# Exploring a minibinder's interface with a ThiS family protein

The target is a ThiS family protein from Pelotomaculum.

Target sequence: MGSEPASPITVKFKSYVTPSEHVEGFESGKEFPLKLRAAITLEELVQQLFSKNRNHIGFKVVNGKVVKDKVLSDGDLIEIYRLMGGG

Starting binder sequence: DPFAYFAKYVDYLKEKHPEFIELAEKYNVPPSDEVYNEDVQLFINFLRERRPSPEEALDLIAEALKLQRDEMSEEEQARKFVYIARKVLGQ

Computed backbone of the complex, before any changes:
């Protein structure tokens, strides 16, 4: 039956924007493993971690590609960069 | 000519990212302009460490700037495009 909780995944997370929510293991610019309860989209993750400061994010990179969004997979490398000189 | 330092990729830009050609020409961006911004430098470092092909680098630059276009003026966008492309591809 398709109502079971999705399996947890682990992504590699690096951000130059500090999450507005507490994220255990976070250091600016340092990659660390981030455990997710289920495969979610990048935008869902951003909403969860940057709920109060999403507007500080300039661009997002998954596996070396700049993206608007992606359904996250186990082992994905996520990098969050700041705005490039926004006013 | 804004593209003097990476002119051999201009045909690729016209095909794939014509909006940046148009912006750079509209604002008469100097080919050797300098952009003093910490986060622009972080992006340049990202590109240099990944060593993309020239075409991939241009794609990444264009996409990153397009995602942020509401956060900067058209002139800033044009200047940053030319500057980053020169720093990554220029010779």
């Amino acid at each position: 039956m398709g109502s079971e909780p999705a399996s947890p995944i682990t992504v590699k997370f690096k951000s130059y924007v500090t999450p507005s929510e507490h994220v255990e293991g976070f250091e600016s610019g340092k990659e660390f493993p981030l455990k997710l309860r289920a495969a979610i989209t990048l935008e869902e993750l951003v909403q969860q971690l940057f709920s109060k400061n999403r507007n500080h994010i300039g661009f997002k990179v998954v596996n070396g590609k700049v993206v608007k969004d992606k359904v996250l997979s186990d082992g994905d490398l996520i990098e969050i960069y700041r705005l490039m000189g926004g006013g | 000519d804004p593209f003097a330092y990476f002119a051999k990729y201009v045909d690729y830009l016209k095909e794939k990212h014509p909006e940046f050609i148009e912006l750079a020409e509209k604002y008469n961006v100097p080919p050797s302009d300098e952009v003093y911004n910490e986060d622009v430098q972080l992006f340049i470092n990202f590109l240099r460490e990944r060593r993309p092909s020239p075409e991939e680098a241009l794609d990444l630059i264009a996409e990153a700037l397009k995602l942020q276009r509401d956060e900067m003026s058209e002139e800033e966008q044009a200047r940053k495009f030319v500057y980053i492309a020169r720093k990554v591809l220029g010779q």

All structures and binding outcomes here are computational predictions, and none comes from an experiment.

## Helices 3 and 4 of the binder

Does F46→E, in helix 3 of the binder, weaken or strengthen predicted binding? It weakens it. The mutation trades an aromatic ring for a negative charge, but neither version settles into a reliable position on the target, so there are no contacts to explain the difference. The starting design remains our template, the best design so far, on which the next round builds.

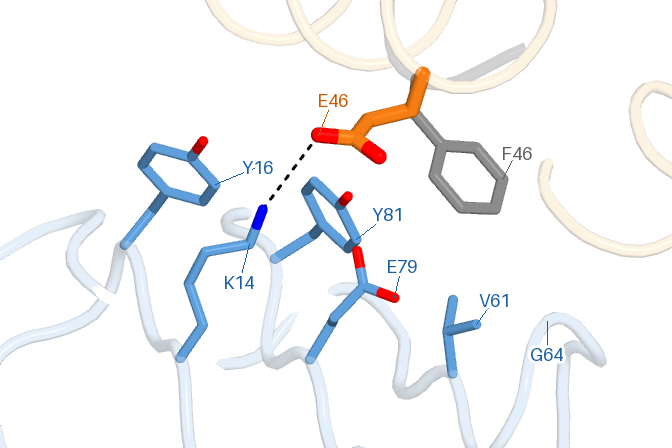
Binder mutation F46→E, with the old side chain in gray, the new one in orange and target residues, including V61, G64 and Y81, in blue. The close-ups each come from a single predicted structure, whose polar contacts are dashed; some don't hold up in repeat predictions, and the text doesn't count them.

How is binding affected by N37→K/L60→I/E63→M, which alters a loop residue and two positions in helix 4? Negatively, according to the prediction. The binder gains a positive charge and loses a negative one, but its placement stays uncertain and the cause of the decline is unknown. The template is unchanged.

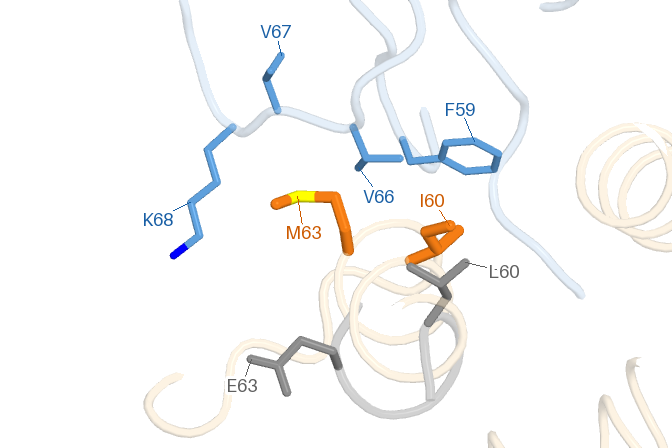
E63→M and L60→I near target F59, V66 and K68, with the old binder laid onto the new pose.

Is it fair to say that D39→N/R50→N/E71→S outperforms the template? Yes, it is predicted to bind better, and it now has a defined position on the target. In binder helix 3, N39 rests against target R82 and M84 and hydrogen-bonds to the backbone of target L83, while binder N50 only grazes target G64. In helix 4, binder S71 lies against target L83.

Each mutation replaces a charged side chain with a neutral, polar one. That plausibly helps beside the target's greasy L83 and M84, where a charge would have to shed water, though no single mutation can take the credit. All three enter the template.

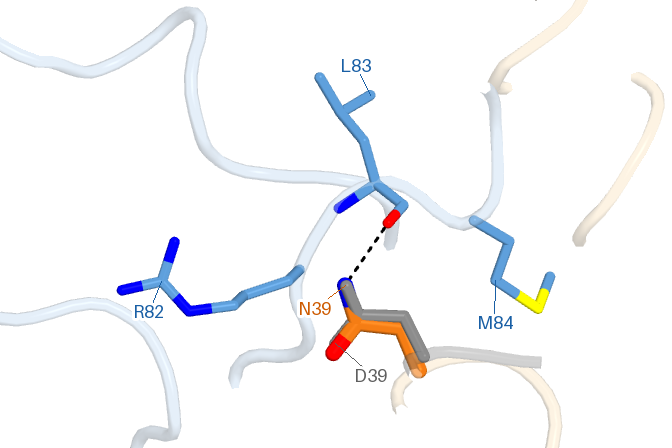
D39→N beside target R82, L83 and M84.

## Helix 3 and the target's C-terminal stretch

Would we expect N39→W to bind less well than the template? Yes, far weaker binding is predicted. With tryptophan, the binder no longer docks convincingly. The asparagine sits against target R82 and M84 while reaching the backbone of L83, and a bulky indole probably cannot reproduce that close polar fit. Binder N39 stays.

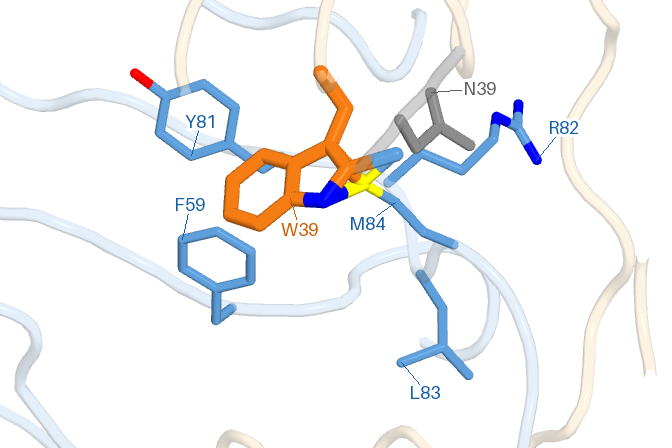
N39→W with target F59, Y81, R82, L83 and M84.

Does L42→A, a turn further along helix 3, strengthen or weaken binding? It weakens it in the prediction, and the binder's placement becomes uncertain. The template's leucine leans on target Y16 and Y81. Alanine offers those aromatic rings only a methyl group, so lost packing is a likely cause. The mutation is dropped.

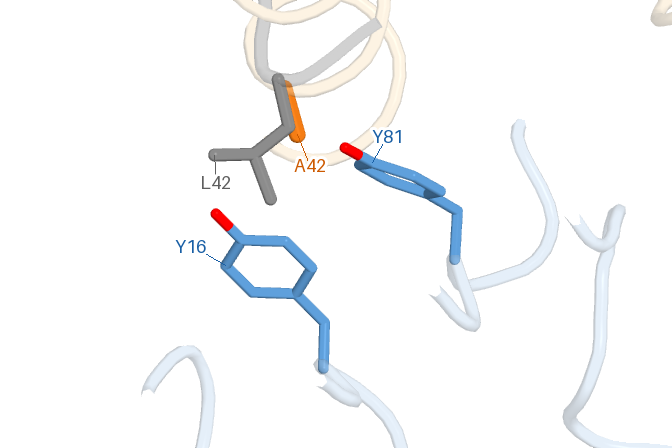
L42→A next to target Y16 and Y81.

## Around target F59 and V66

What does L60→Q, in helix 4, do to binding? It improves predicted binding. The leucine touches target K65 and V66, and glutamine keeps those contacts while adding hydrogen bonds to the backbone of target G64 and V66.

A loop often leaves backbone groups free to pair with a partner, which an amide can do and a hydrocarbon cannot. That is the likely source of the gain, and since the mutation comes alone, the credit belongs to this position. Q60 joins the template.

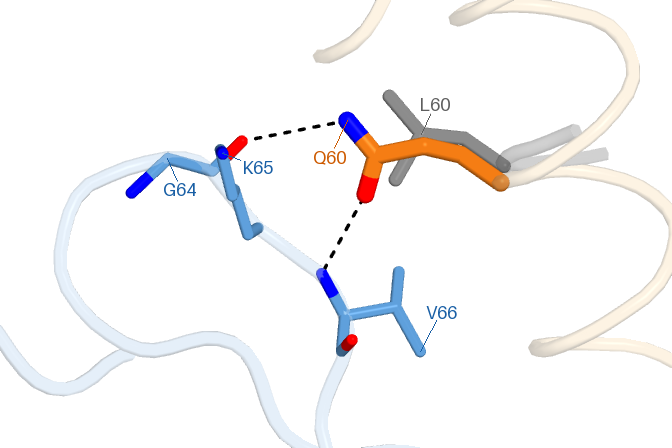
L60→Q alongside target G64, K65 and V66.

Can we say that L42→Y/F43→L/K80→S, spanning helices 3 and 5, outperforms the template? No, it is predicted to bind far worse, and no dependable complex emerges. In the template, binder L42 meets target Y16 and Y81, binder F43 meets target F59 and M84, and binder K80 also touches target M84. All of these contacts are disturbed together, so the blame cannot be assigned. The template stands.

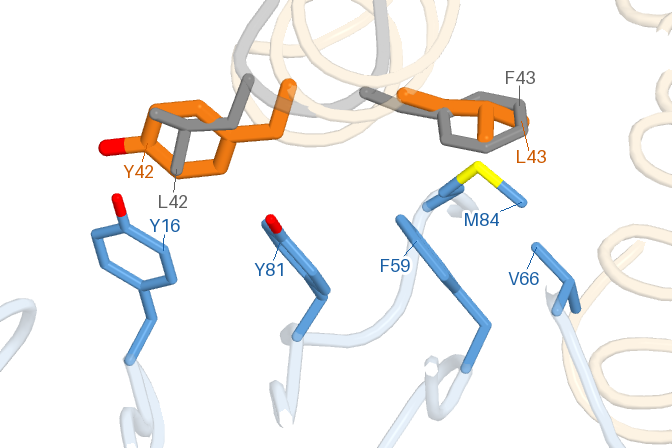
F43→L and L42→Y among target Y16, F59, Y81 and M84.

Should we anticipate weaker binding from L42→A/A64→R/I84→V? Yes, much weaker binding is expected, again without a trustworthy placement. In helix 4, the binder's small A64 nestles against target F59 and V66, where a long, charged arginine would probably struggle to fit. But L42→A is already unfavorable alone, and I84→V shortens a helix 5 side chain that touches target M84, so arginine is only one suspect. None of the three is kept.

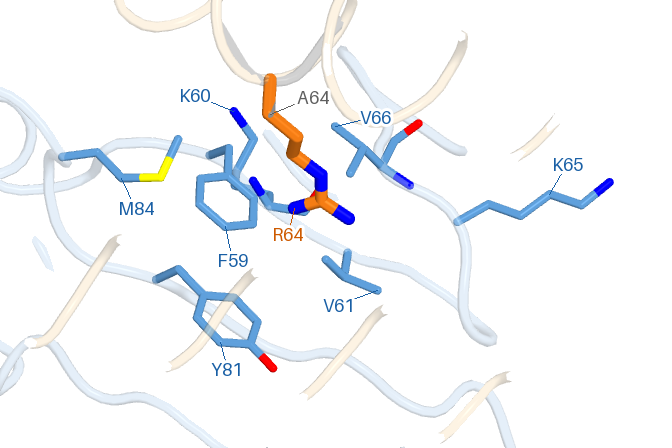
A64→R near target F59, V61 and V66, with the variant laid onto the earlier design's pose.

## The target-facing side of helix 3

Does L42→Q/F43→L/F46→V weaken or strengthen binding? It strengthens predicted binding by a wide margin. Binder Q42 keeps the contact with target Y81 but gives up Y16. Binder L43 touches target F59 and M84, as the phenylalanine did. Binder V46 sits against target V61 and Y81, whereas the larger ring met V61 and G64.

Contacts shift elsewhere too. Binder N50 closes on target G64, binder L67 reaches target F59, and binder Q68 hydrogen-bonds to the backbone of target G58. In exchange, binder N39 leaves target R82, and binder Q60 loses its hydrogen bond to target G64.

One reading is that replacing two bulky rings lets helices 3 and 4 seat themselves better. F43→L also appeared in a much poorer variant, however, so the gain belongs to the combination, which becomes the template.

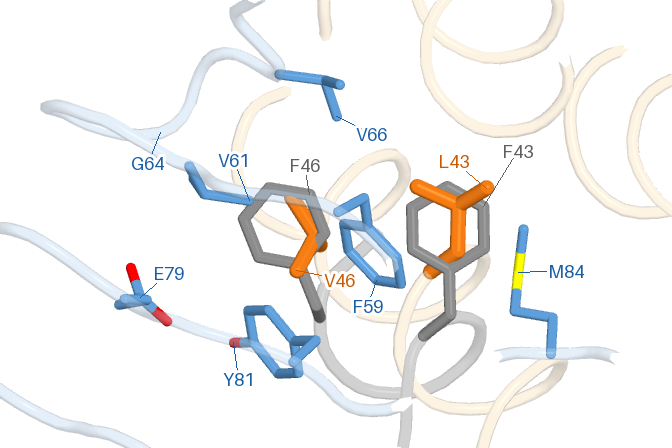
F46→V and F43→L with target F59, V61, Y81 and M84.

How does binding respond to V46→A? Very badly, in the prediction. Valine bridges target V61 and Y81, while alanine makes no lasting contact with the target, and binder L67 also loses target F59. Binder N39 regains target R82 and binder N50 finds a hydrogen bond to the backbone of target G64, but these evidently do not compensate. The position seems to need enough nonpolar bulk to reach across, and V46 stays in the template.

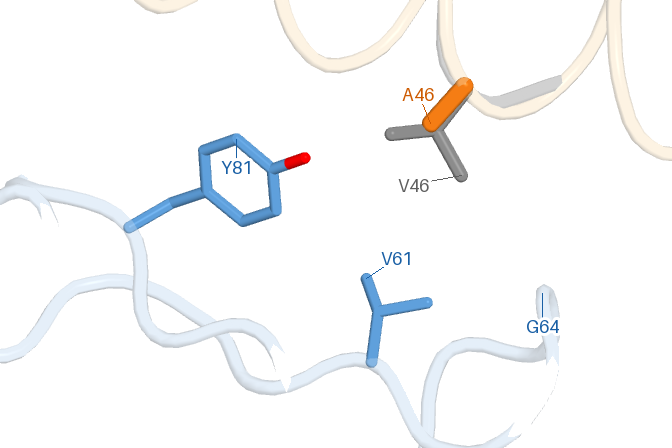
V46→A facing target V61, G64 and Y81.

Is it true that N39→Y outperforms the template? No, its computed binding is far weaker. Tyrosine still touches target L83 and M84, and it adds packing and a hydrogen bond with target R82. Yet the hydrogen bond to the target's L83 backbone disappears. Binder S71 also parts from target L83, binder M72 from target M84, and binder E76 from the backbone of target G86.

As with tryptophan, a large ring here seems to disturb the fit against the target's tail. A new hydrogen bond has to be weighed against what its neighbors lose. The template keeps N39.

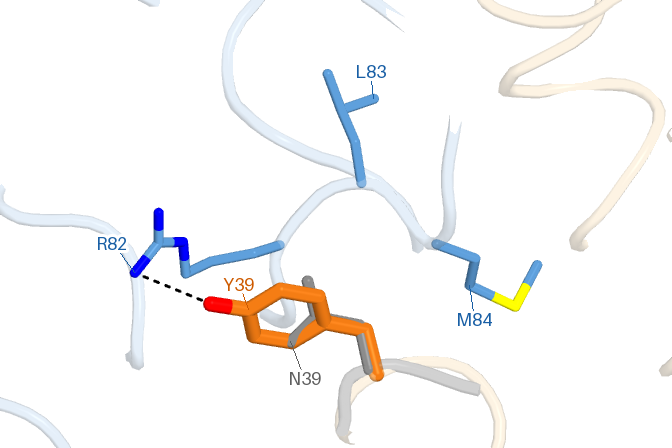
N39→Y beside target R82, L83 and M84.

Would we expect F6→L/Q42→A/L43→F to bind less well than the template? Yes, far less well in the prediction. Binder position 6, in a loop, has no stable target contact in either form, and binder A42 still touches target Y81. Binder F43 adds target V66 to its contacts with F59 and M84, but binder Q60 and E63 lose their packing against target V66, and binder A64 loses target F59. The ring may be crowding helix 4 away, although this round does not isolate it. The template is retained.

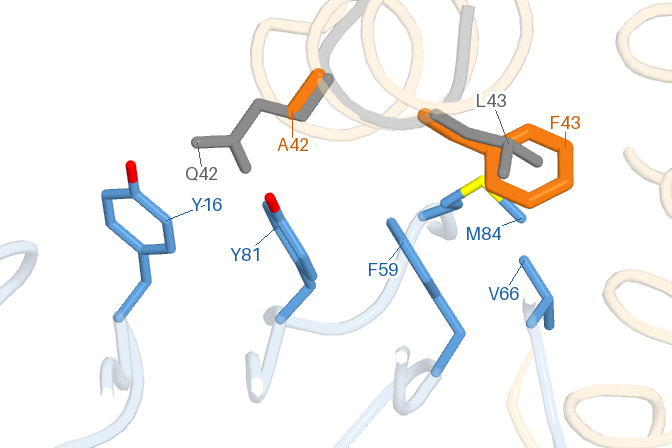
L43→F and Q42→A among target Y16, F59, V66, Y81 and M84.

## Helix 5 and the target's tail

Does K80→V, in helix 5, weaken or strengthen binding? Neither, as predicted binding holds about steady. The lysine hydrogen-bonds to the backbone of target M84, whereas valine makes no persistent contact. Binder M72 also loses target M84, while binder E76 gains a contact with target G85. The lysine's bond may be worth little, or the new contact may offset the losses. With no clear gain, the template keeps K80.

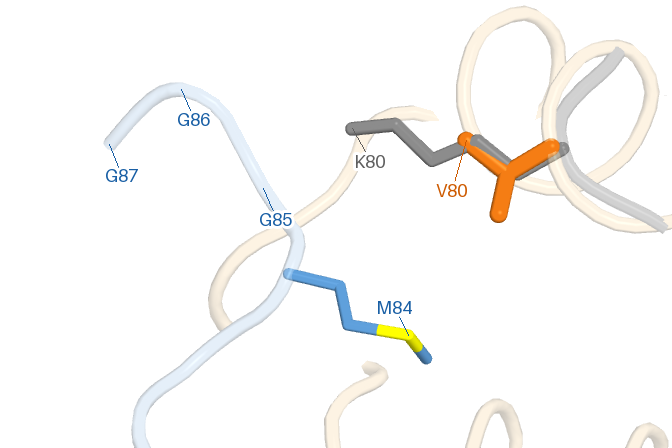
K80→V near target M84, G85, G86 and G87.

## Binder position 43 and its surroundings

How is binding affected by Y27→F/L43→F/S71→Y? It is predicted to suffer. Binder position 27, in helix 2, does not engage the target steadily either way. Binder F43 again adds target V66, and binder Y71 keeps the serine's contact with target L83 while extending to N55. Meanwhile binder V46 loses target V61, and binder L67 moves from target F59 to K68. The larger side chains may be trading central hydrophobic packing for less useful contacts. None of these mutations is carried forward.

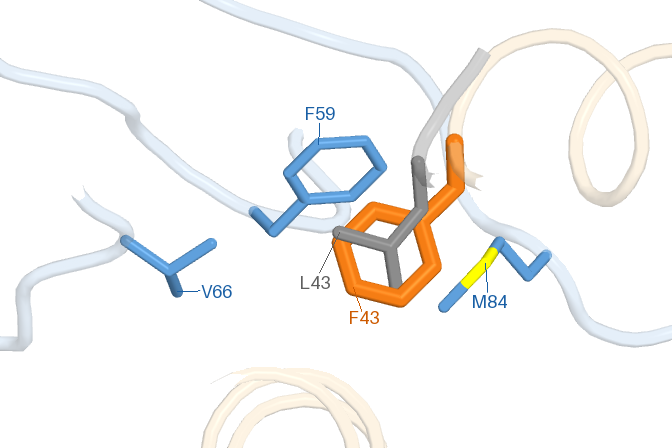
L43→F with target F59, V66 and M84.

Is it accurate to say that L43→F/V46→S/N50→L, all in helix 3, outperforms the template? No, it falls far short in predicted binding, and its position on the target becomes unreliable. A small, polar serine is probably a poor substitute for valine against target V61 and Y81, which would agree with the alanine result. The mutations also add bulk beside target F59 and remove an amide beside target G64, so the causes cannot be separated. The template stays as it is.

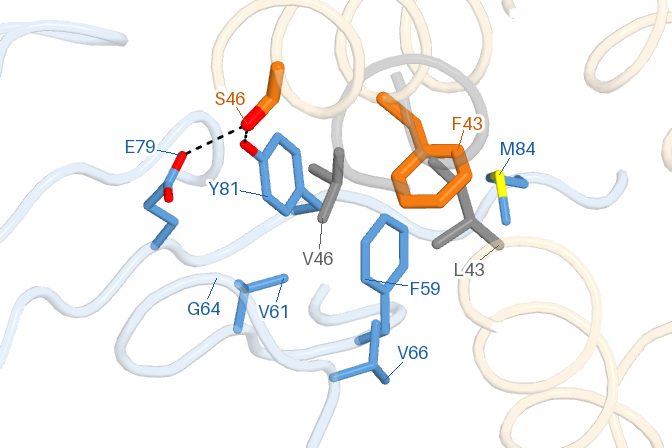
L43→F and V46→S near target F59, V61, Y81 and M84.

Would we anticipate weaker binding from L43→I? Yes, weaker binding is predicted. Both side chains touch target F59 and M84, so the contacts do not explain the result. Isoleucine branches closer to the backbone and is somewhat less comfortable in a helix, either of which might matter. The template keeps L43.

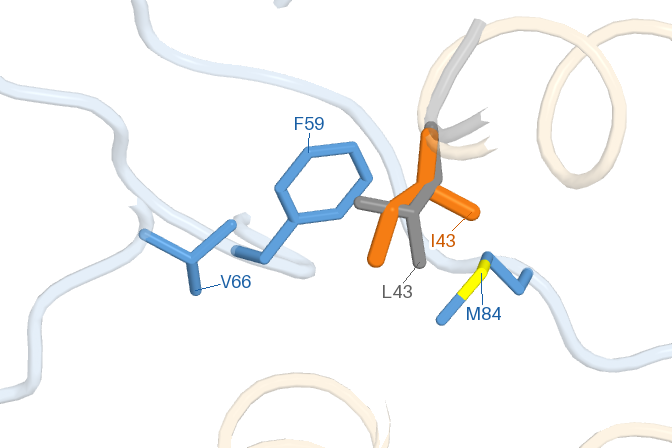
L43→I against target F59, V66 and M84.

## The whole interface

The best design overall carries D39→N/L42→Q/F43→L/F46→V/R50→N/L60→Q/E71→S. It is predicted to bind far better than the starting design, with a confidently modelled interface.

Final binder sequence: DPFAYFAKYVDYLKEKHPEFIELAEKYNVPPSDEVYNENVQQLINVLRENRPSPEEALDQIAEALKLQRDSMSEEEQARKFVYIARKVLGQ

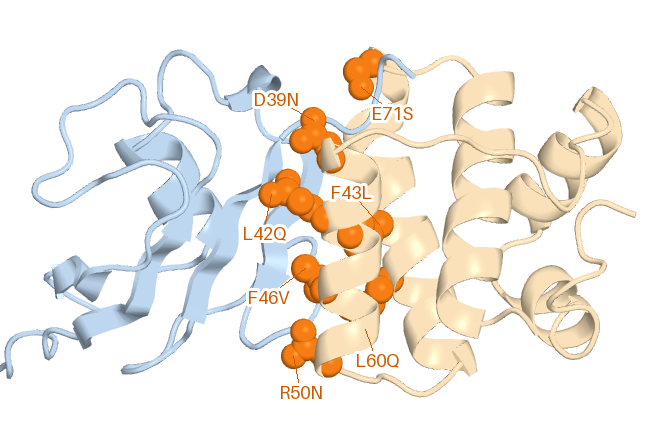
The final complex, with the target in pale blue, the binder in pale orange and side chains that differ from the start as orange spheres.

The predictions favor medium-sized nonpolar side chains on helix 3: leucine at binder position 43 against target F59 and M84, and valine at binder position 46 against target V61 and Y81. Binder Q42 also meets target Y81. Binder A64 and L67 help cover target F59, while binder V40, L65 and M72 gather around target M84, though none of these supporting residues is tested alone.

Around that packing, the predictions favor neutral amides that pair with the target's backbone. Binder N39 bonds to target L83, binder Q60 to target V66, and the binder's unmutated Q68 to target G58 and M84. The neutral N50 and S71 in the binder arrive as part of a favorable group, while its K80 appears replaceable.

The changes to avoid in the binder are large aromatics at 39, alanine at 46 and isoleucine at 43. Alanine at 42 is also disfavored, as is restoring phenylalanine at 43, although the latter is seen only alongside other mutations. Overall, the predictions favor side chains just large enough to reach this target's hydrophobic surface, with amides placed to meet its loop backbones.